# Editing a minibinder against a Bacteroidales DUF3791 protein

The target, a DUF3791 domain-containing protein from Bacteroidales: MSLRISSDEELKTIFVSSCIETVANHLECSASDVYLRMQRVGFIEGYIWKYYDTLHTQSREYVLDDVLEALNNWEKVKITNNKDT

The starting binder, 70 residues with three helices: MSAKELFMAVLGLLSGDDKEASKAALKYIKVVAKMWKAHEDEPDPDWEKLEKELEEAKEEIFKLFPELKQ

The site on the target is mostly helical. It offers nonpolar surface at I14, F15, V16, I20, Y35 and W49, with the hydroxyl groups of T13, S17 and S18 in between. Its acidic residues are E9, E10, E21 and E45, and it also takes in L3 on a loop and a stretch holding H56, Q58 and the basic R60.

All structures and binding effects here are computed rather than measured, so they may be mistaken. Each step edits the current lead, the best binder so far, and is compared with it.

## 1. What do M8F, W36Y and E51F do?

These edits place a new aromatic side chain on each binder helix. The starting design has no reliable placement on the target, so the old residues have no contacts to describe.

Result: The variant ranks worse. It also fails to dock convincingly, leaving no contacts to explain the drop.

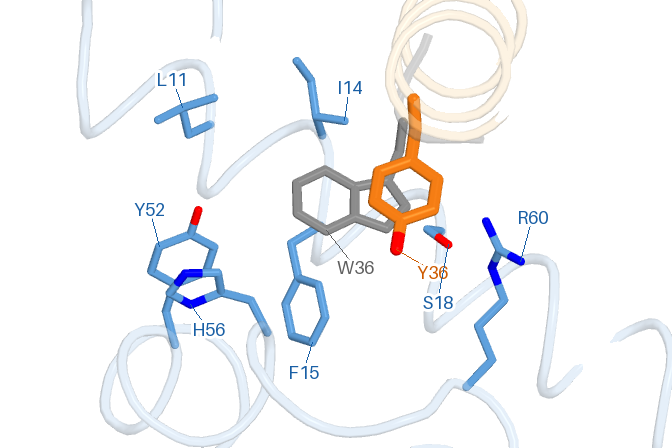
W36Y, with the old side chain in gray, the new one in orange, and target residues including I14, F15 and S18 in blue. In every panel, a dashed line is a polar contact in that particular model; the text follows the consensus of the predictions, so the two can differ.

## 2. How do V32N, A33L and E40M fare?

All three edits fall on helix 2 of the starting design, where the old residues have no known partners.

Result: Predicted binding is essentially unchanged. A pose does emerge, with binder N32 against target I14 and binder L33 against target S18 and E21, while M40 finds no lasting partner. The edits are not kept.

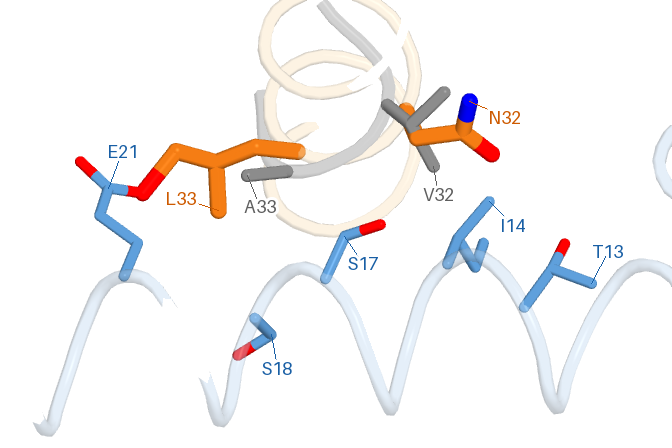
A33L and V32N near target T13, I14, S17, S18 and E21.

## 3. What follows from F7R, A33D and W36L?

The starting design, its contacts undefined, gains charges at positions 7 and 33 and a smaller nonpolar residue at 36.

Result: The combination is computed to be unfavorable. No trustworthy pose forms, so the cause is unclear.

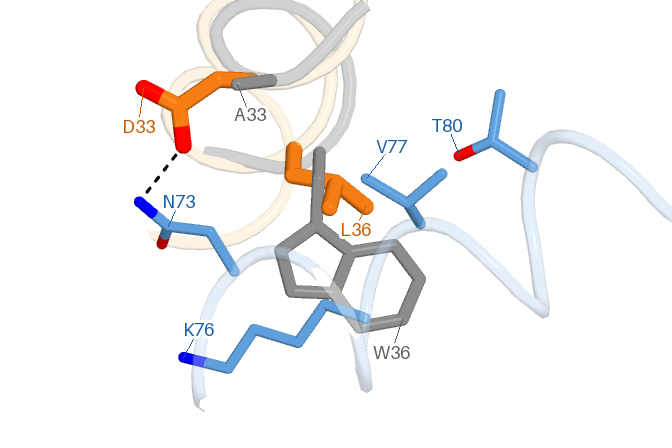
W36L and A33D, with the old binder laid onto the new pose, near target N73, K76, V77 and T80.

## 4. What about G12P, V32Q and W36Y?

A rigid proline replaces glycine in helix 1, and helix 2 receives glutamine and tyrosine. Again, the old residues have no established contacts.

Result: This design ranks far better and becomes the current lead. Binder P12 rests on target Y35, and binder Y36 lies against target I14, F15 and S18. Binder Q32 hydrogen-bonds to target T13 and S17 while touching I14.

Glutamine plausibly has the reach and polarity to pair with those hydroxyls, which the shorter asparagine of step 2 does not do. Still, no edit is isolated, and W36Y also appears in the lower-ranked step 1.

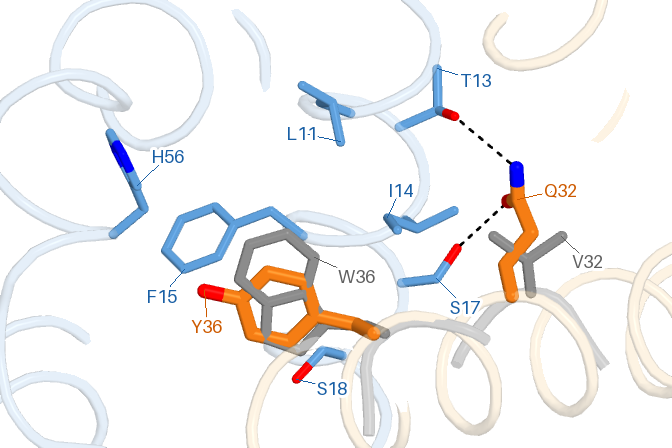
W36Y and V32Q among target T13, I14, F15, S17 and S18.

## 5. Does E48D matter?

Binder E48, on helix 3, only grazes target R4. Aspartate keeps the charge on a shorter side chain.

Result: The two designs rank about level, and E48 stays. D48 has no steady partner, suggesting that the faint contact contributes little.

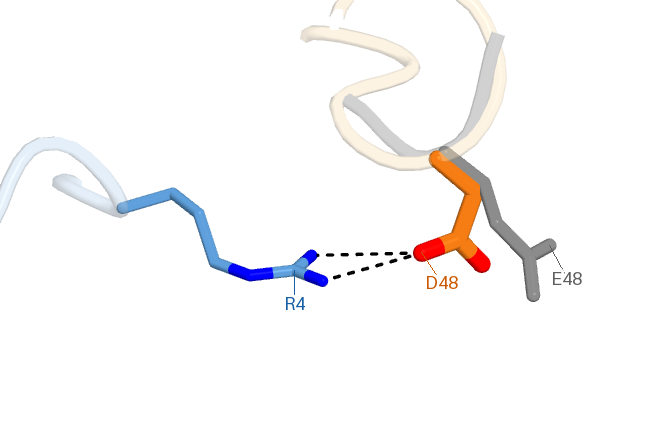
E48D beside target R4.

## 6. How do K30L, Q32F and E42Q compare?

On helix 2, binder K30 forms a salt bridge with target E21, and Q32 hydrogen-bonds to target T13 and S17. Binder E42 sits in a loop without a regular partner.

Result: Predicted binding is sharply reduced. L30 hardly reaches target E21, and F32 touches target I14 and S17 without hydrogen bonds. Losing these polar pairings probably outweighs gains elsewhere, including a salt bridge from binder E40 to target R60.

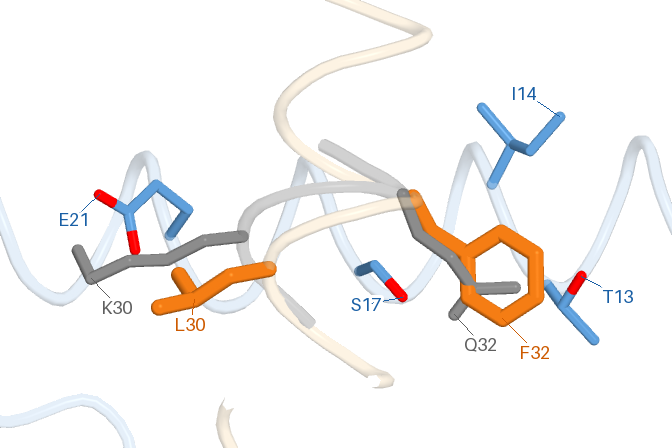
Q32F and K30L with target T13, I14, S17 and E21.

## 7. What does F7P do?

Binder F7, in helix 1, lays its ring against target T13 and V16.

Result: The edit comes out far behind in the prediction. P7 keeps target T13 but loses V16, and contacts shift elsewhere, with binder K4 no longer nestling against target E45. Proline covers less surface and may also distort the helix.

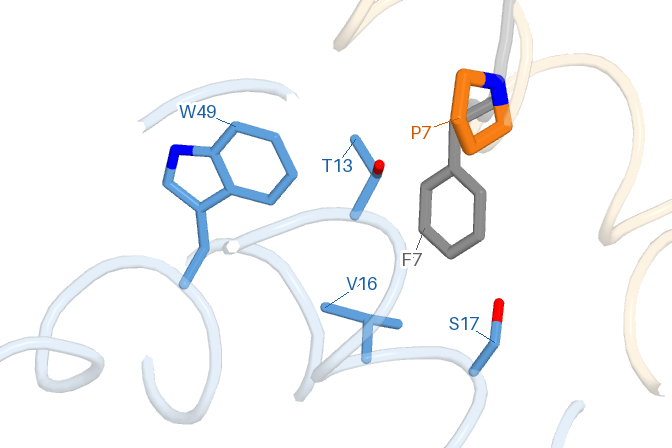
F7P near target T13, V16, S17 and W49.

## 8. What comes of L14Y, S15E and Q32D?

On helix 1, binder L14 contacts target S32 and Y35, and binder S15 touches target L36. Binder Q32 supplies the hydrogen bonds to target T13 and S17.

Result: The variant ranks far worse and loses its defined pose. Added negative charge may suit this acid-rich site poorly, though the bulkier tyrosine could also be responsible.

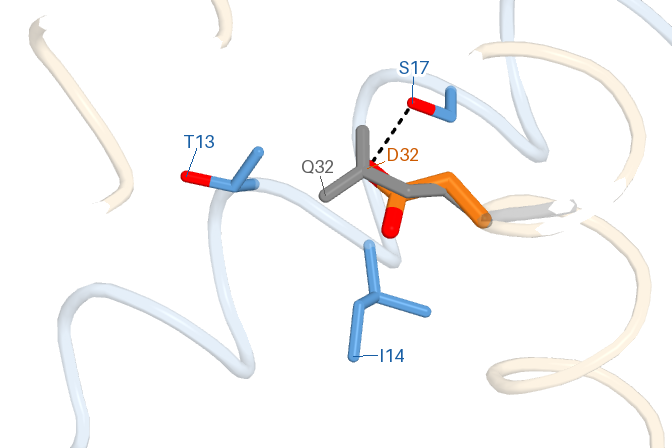
Q32D with target T13, I14 and S17.

## 9. Where do K4G, M8F and L11F land?

These edits all lie on helix 1. Binder K4 touches target E9, E45 and W49, with a backbone hydrogen bond to E9 and a salt bridge to E45. Binder M8 meets target E45, and binder L11 meets target Y35.

Result: The set is computed to be strongly unfavorable. G4 retains only the backbone bond. F8 reaches target I44 and W49, and F11 reaches target S17, I20 and Y35. The lost salt bridge, glycine's weak helix preference or crowding by the rings could each contribute.

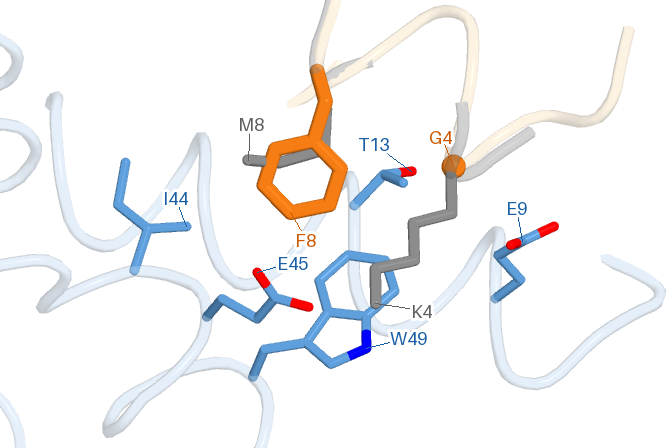
K4G and M8F near target E9, I44, E45 and W49.

## 10. What does A3P do?

Binder A3, at the start of helix 1, lightly brushes target E9, E10 and T13.

Result: Predicted binding is improved, and A3P joins the current lead. P3 sits against target E9 and E10. Elsewhere, binder S2 hydrogen-bonds to target E9, binder Y36 bonds to the backbone of target H56, and binder E40 pairs with target R60. Proline is well tolerated at a helix's start, so it may steady this end.

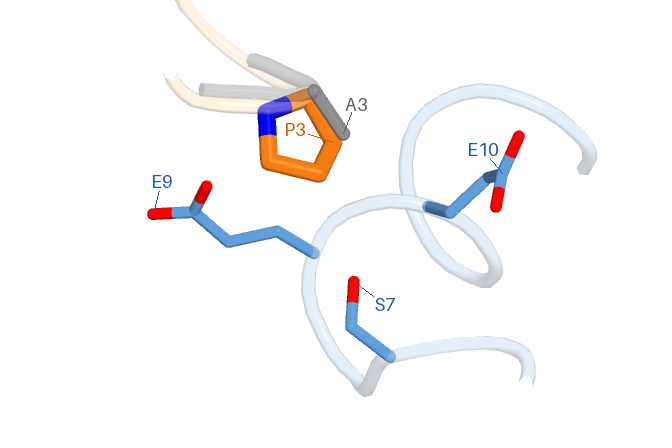
A3P beside target S7, E9 and E10.

## 11. Does L14I make a difference?

Binder L14 lies against target S32 and Y35, with a backbone hydrogen bond to S32. Isoleucine is the same size but branches earlier.

Result: The prediction hardly moves, and L14 remains. I14 lacks the hydrogen bond but touches target A31 as well as S32 and Y35, perhaps an even trade.

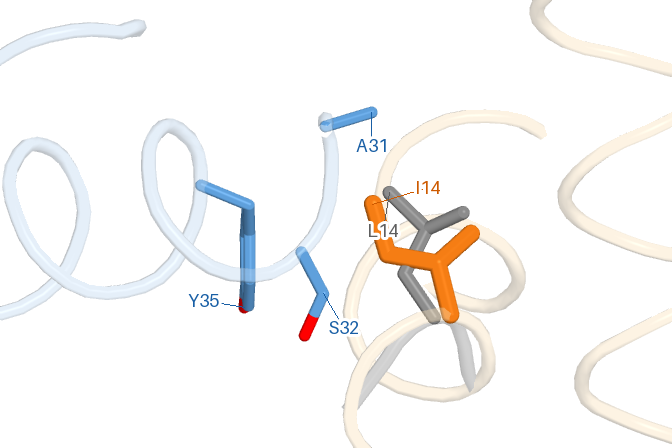
L14I with target A31, S32 and Y35.

## 12. How do E40K, D41E and E51F fare?

Binder E40 and D41, ending helix 2, both form salt bridges with target R60. On helix 3, binder E51 touches target L3 and R4 and hydrogen-bonds to the R4 backbone.

Result: The variant comes out ahead in the prediction, and all three edits carry forward. K40 hydrogen-bonds to the backbone of target H56 and Q58, E41 maintains the bridge to target R60, and F51 rests on target L3. Binder P12 loses its contact with target Y35.

Unlike glutamate, lysine can donate hydrogen bonds to backbone carbonyls, and phenylalanine suits a leucine neighbor. Either may help, but their shares cannot be separated.

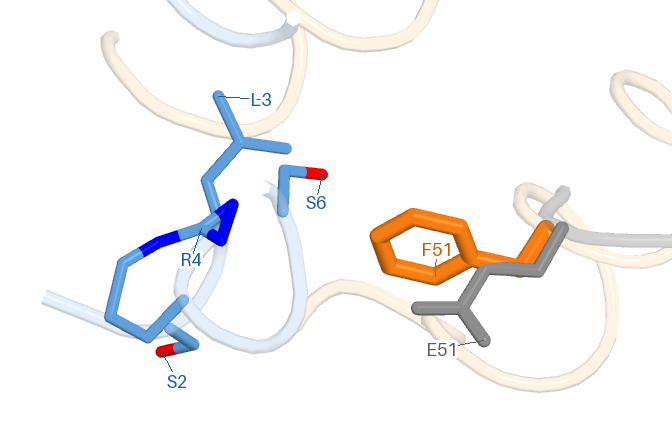
E51F near target S2, L3, R4 and S6.

## 13. What does L11F do alone?

Binder L11 touches target Y35. This edit, part of step 9, now appears by itself.

Result: It ranks far worse. F11 adds contact with target I20, but binder P3, K30 and Q32 lose packing against target E9, E21 and S17, respectively. The larger ring probably nudges the binder out of its close fit.

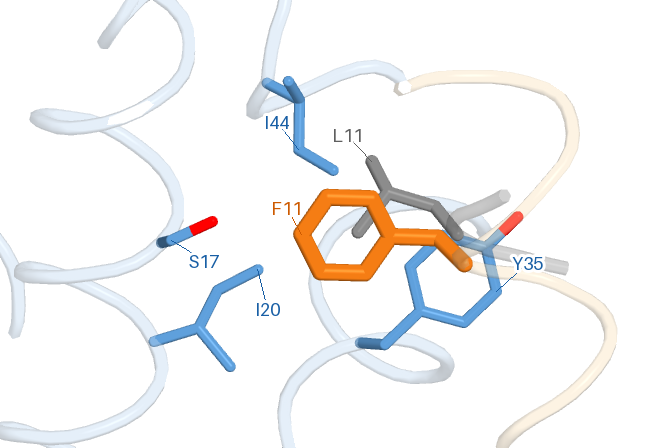
L11F among target S17, I20, Y35 and I44.

## 14. What about A33L, M35D and K40E?

On helix 2, binder A33 touches target E21 and binder M35 covers target I14. Binder K40 bonds to the backbone of target H56 and Q58.

Result: Predicted binding is greatly reduced. L33 adds target S18, and D35 trades target I14 for a salt bridge with target R4. E40 only skims target R60, and binder Y36 also loses its bond to target H56. The lost backbone bonds and nonpolar cover are plausible costs.

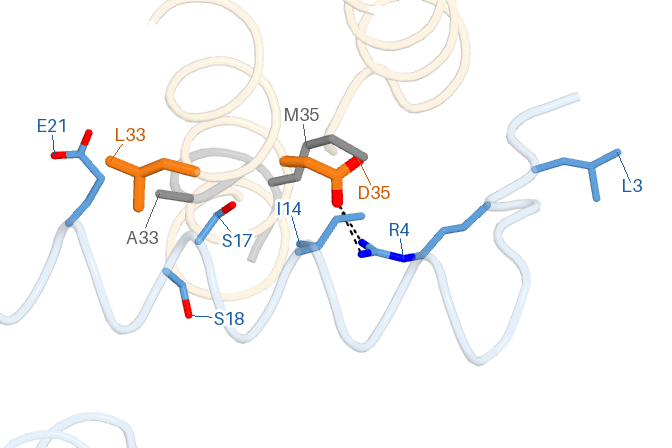
A33L and M35D near target R4, I14, S18 and E21.

## 15. What follows from F7Q, L26F and K37L?

Binder F7 lies on target T13 and V16, while binder L26 is just within reach of target E21 and A31. Binder K37 touches target R60 despite their shared positive charge.

Result: The design comes out behind in the prediction. Q7 keeps its neighbors and hydrogen-bonds to target S17 and the T13 backbone. F26 meets target A31 and S32, and L37 stays on target R60.

However, binder Q32 loses its bond to target T13, and binder K4 its bond to target E9. The new interactions may come at the expense of established ones.

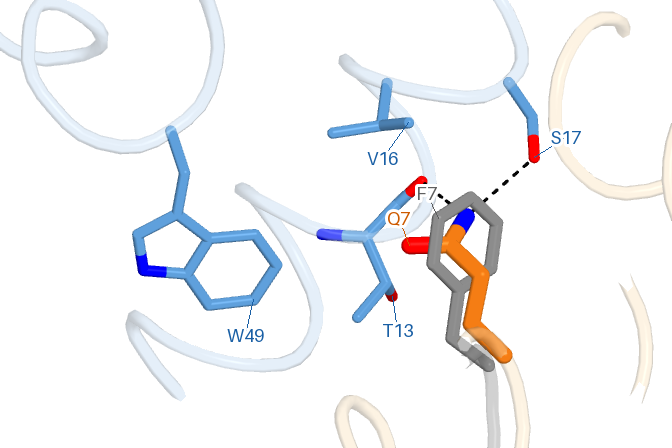
F7Q with target T13, V16, S17 and W49.

## 16. How do S2M, K4F and K30L compare?

Binder S2, just before helix 1, hydrogen-bonds to target E9. Binder K4 and K30 form salt bridges with target E45 and E21, respectively.

Result: Together they are computed to be highly unfavorable. M2 scarcely meets target E9, F4 keeps only target W49, and L30 touches target E21 without pairing its charge. Removing both lysines likely leaves those acids poorly matched.

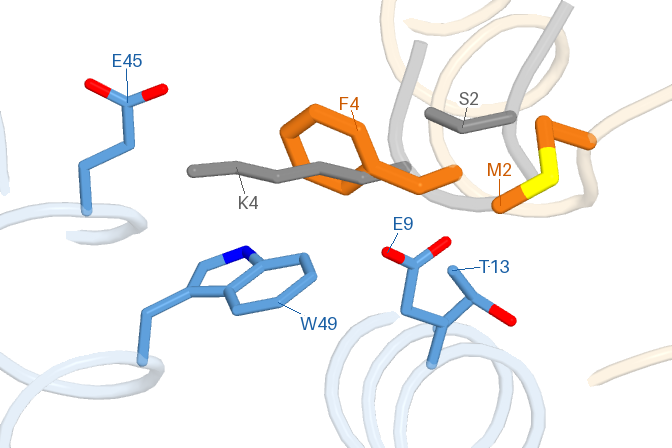
K4F and S2M near target E9, T13, E45 and W49.

## 17. Where do M8K, Q32L and H39F land?

Binder M8 touches target E45, and binder Q32 hydrogen-bonds to target T13 and S17. Binder H39, on helix 2, sits against target L3.

Result: The variant ranks far worse. K8 gains a salt bridge to target E45, and F39 meets target L11. L32 touches target I14 and S17, but its side chain cannot hydrogen-bond. That loss may matter, as may the vanished bonds from binder S2 and K4 to target E9.

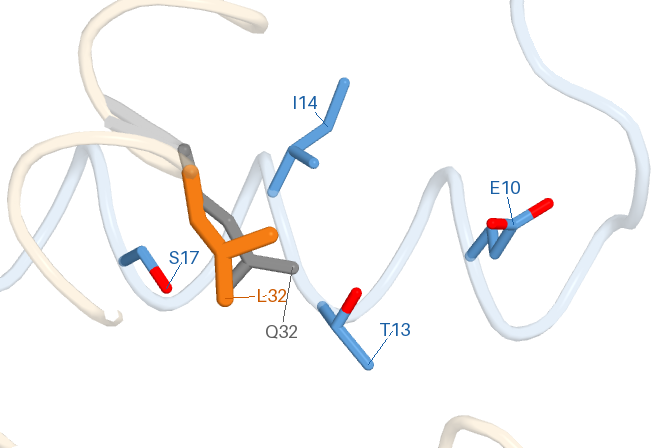
Q32L beside target E10, T13, I14 and S17.

## 18. Does S2K matter?

Binder S2 hydrogen-bonds to target E9, and the edit places a positive charge near that acid.

Result: Predicted binding is about the same, so S2 stays. K2 makes only glancing contact with target E9, suggesting that the serine's bond is dispensable.

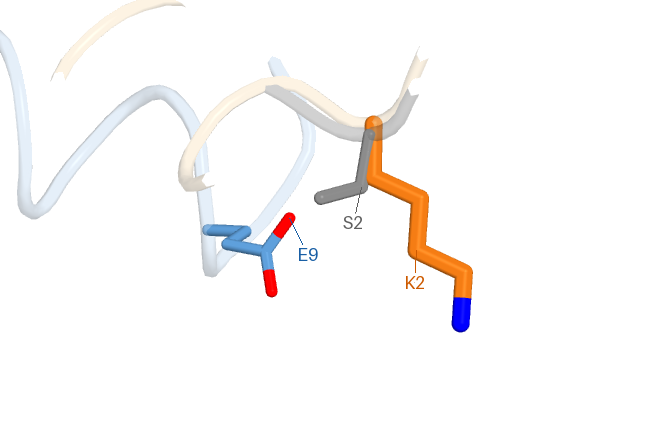
S2K beside target E9.

## 19. What do K4R, M8E and E41K do?

Binder K4 engages target E9, E45 and W49, and binder M8 also touches target E45. Binder E41 forms a salt bridge with target R60.

Result: This set falls far behind in the prediction. Binder R4 keeps the bridge to target E45 but loses the backbone bond to target E9. Binder E8 now sits near target E45, and binder K41 near target R60, making repulsion between like charges a likely cause.

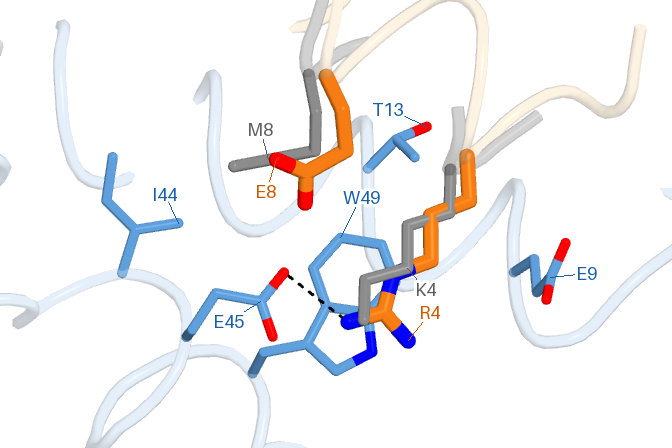
K4R and M8E near target E9, I44, E45 and W49.

## The final design and what the target wants

The best design comes from step 12 and carries A3P, G12P, V32Q, W36Y, E40K, D41E and E51F. It ranks far better than the start and has a confidently predicted interface.

Final sequence: MSPKELFMAVLPLLSGDDKEASKAALKYIKVQAKMYKAHKEEPDPDWEKLFKELEEAKEEIFKLFPELKQ

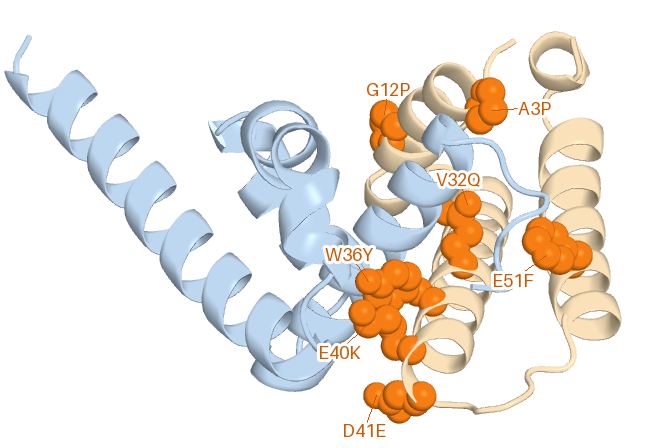
The final complex, with the target in pale blue, the binder in pale orange, and side chains that differ from the start as orange spheres.

On binder helix 1, single edits give the clearest evidence. The predictions favor proline at 3 against target E9 and E10, phenylalanine over proline at 7 against target T13 and V16, and leucine over phenylalanine at 11 against target Y35. Binder positions 2, 14 and 48 tolerate the single edits tried.

The remaining preferences are inferred from grouped edits. On helix 2, the predictions favor glutamine at 32 for the target's T13 and S17 hydroxyls, tyrosine at 36 over target I14 and F15, and lysine at 40 for the target backbone at H56 and Q58. Nonpolar residues at 35 and 51 cover target I14 and L3. The favored charges are complementary, with lysines at 4 and 30 facing target E45 and E21, and glutamate at 41 facing target R60.

The predictions argue against nonpolar or acidic replacements for binder Q32, extra bulk at 11, and charges at 8 or 41 that match their target neighbors. They tend to favor keeping the existing hydrogen bonds and salt bridges over adding contacts that disturb them.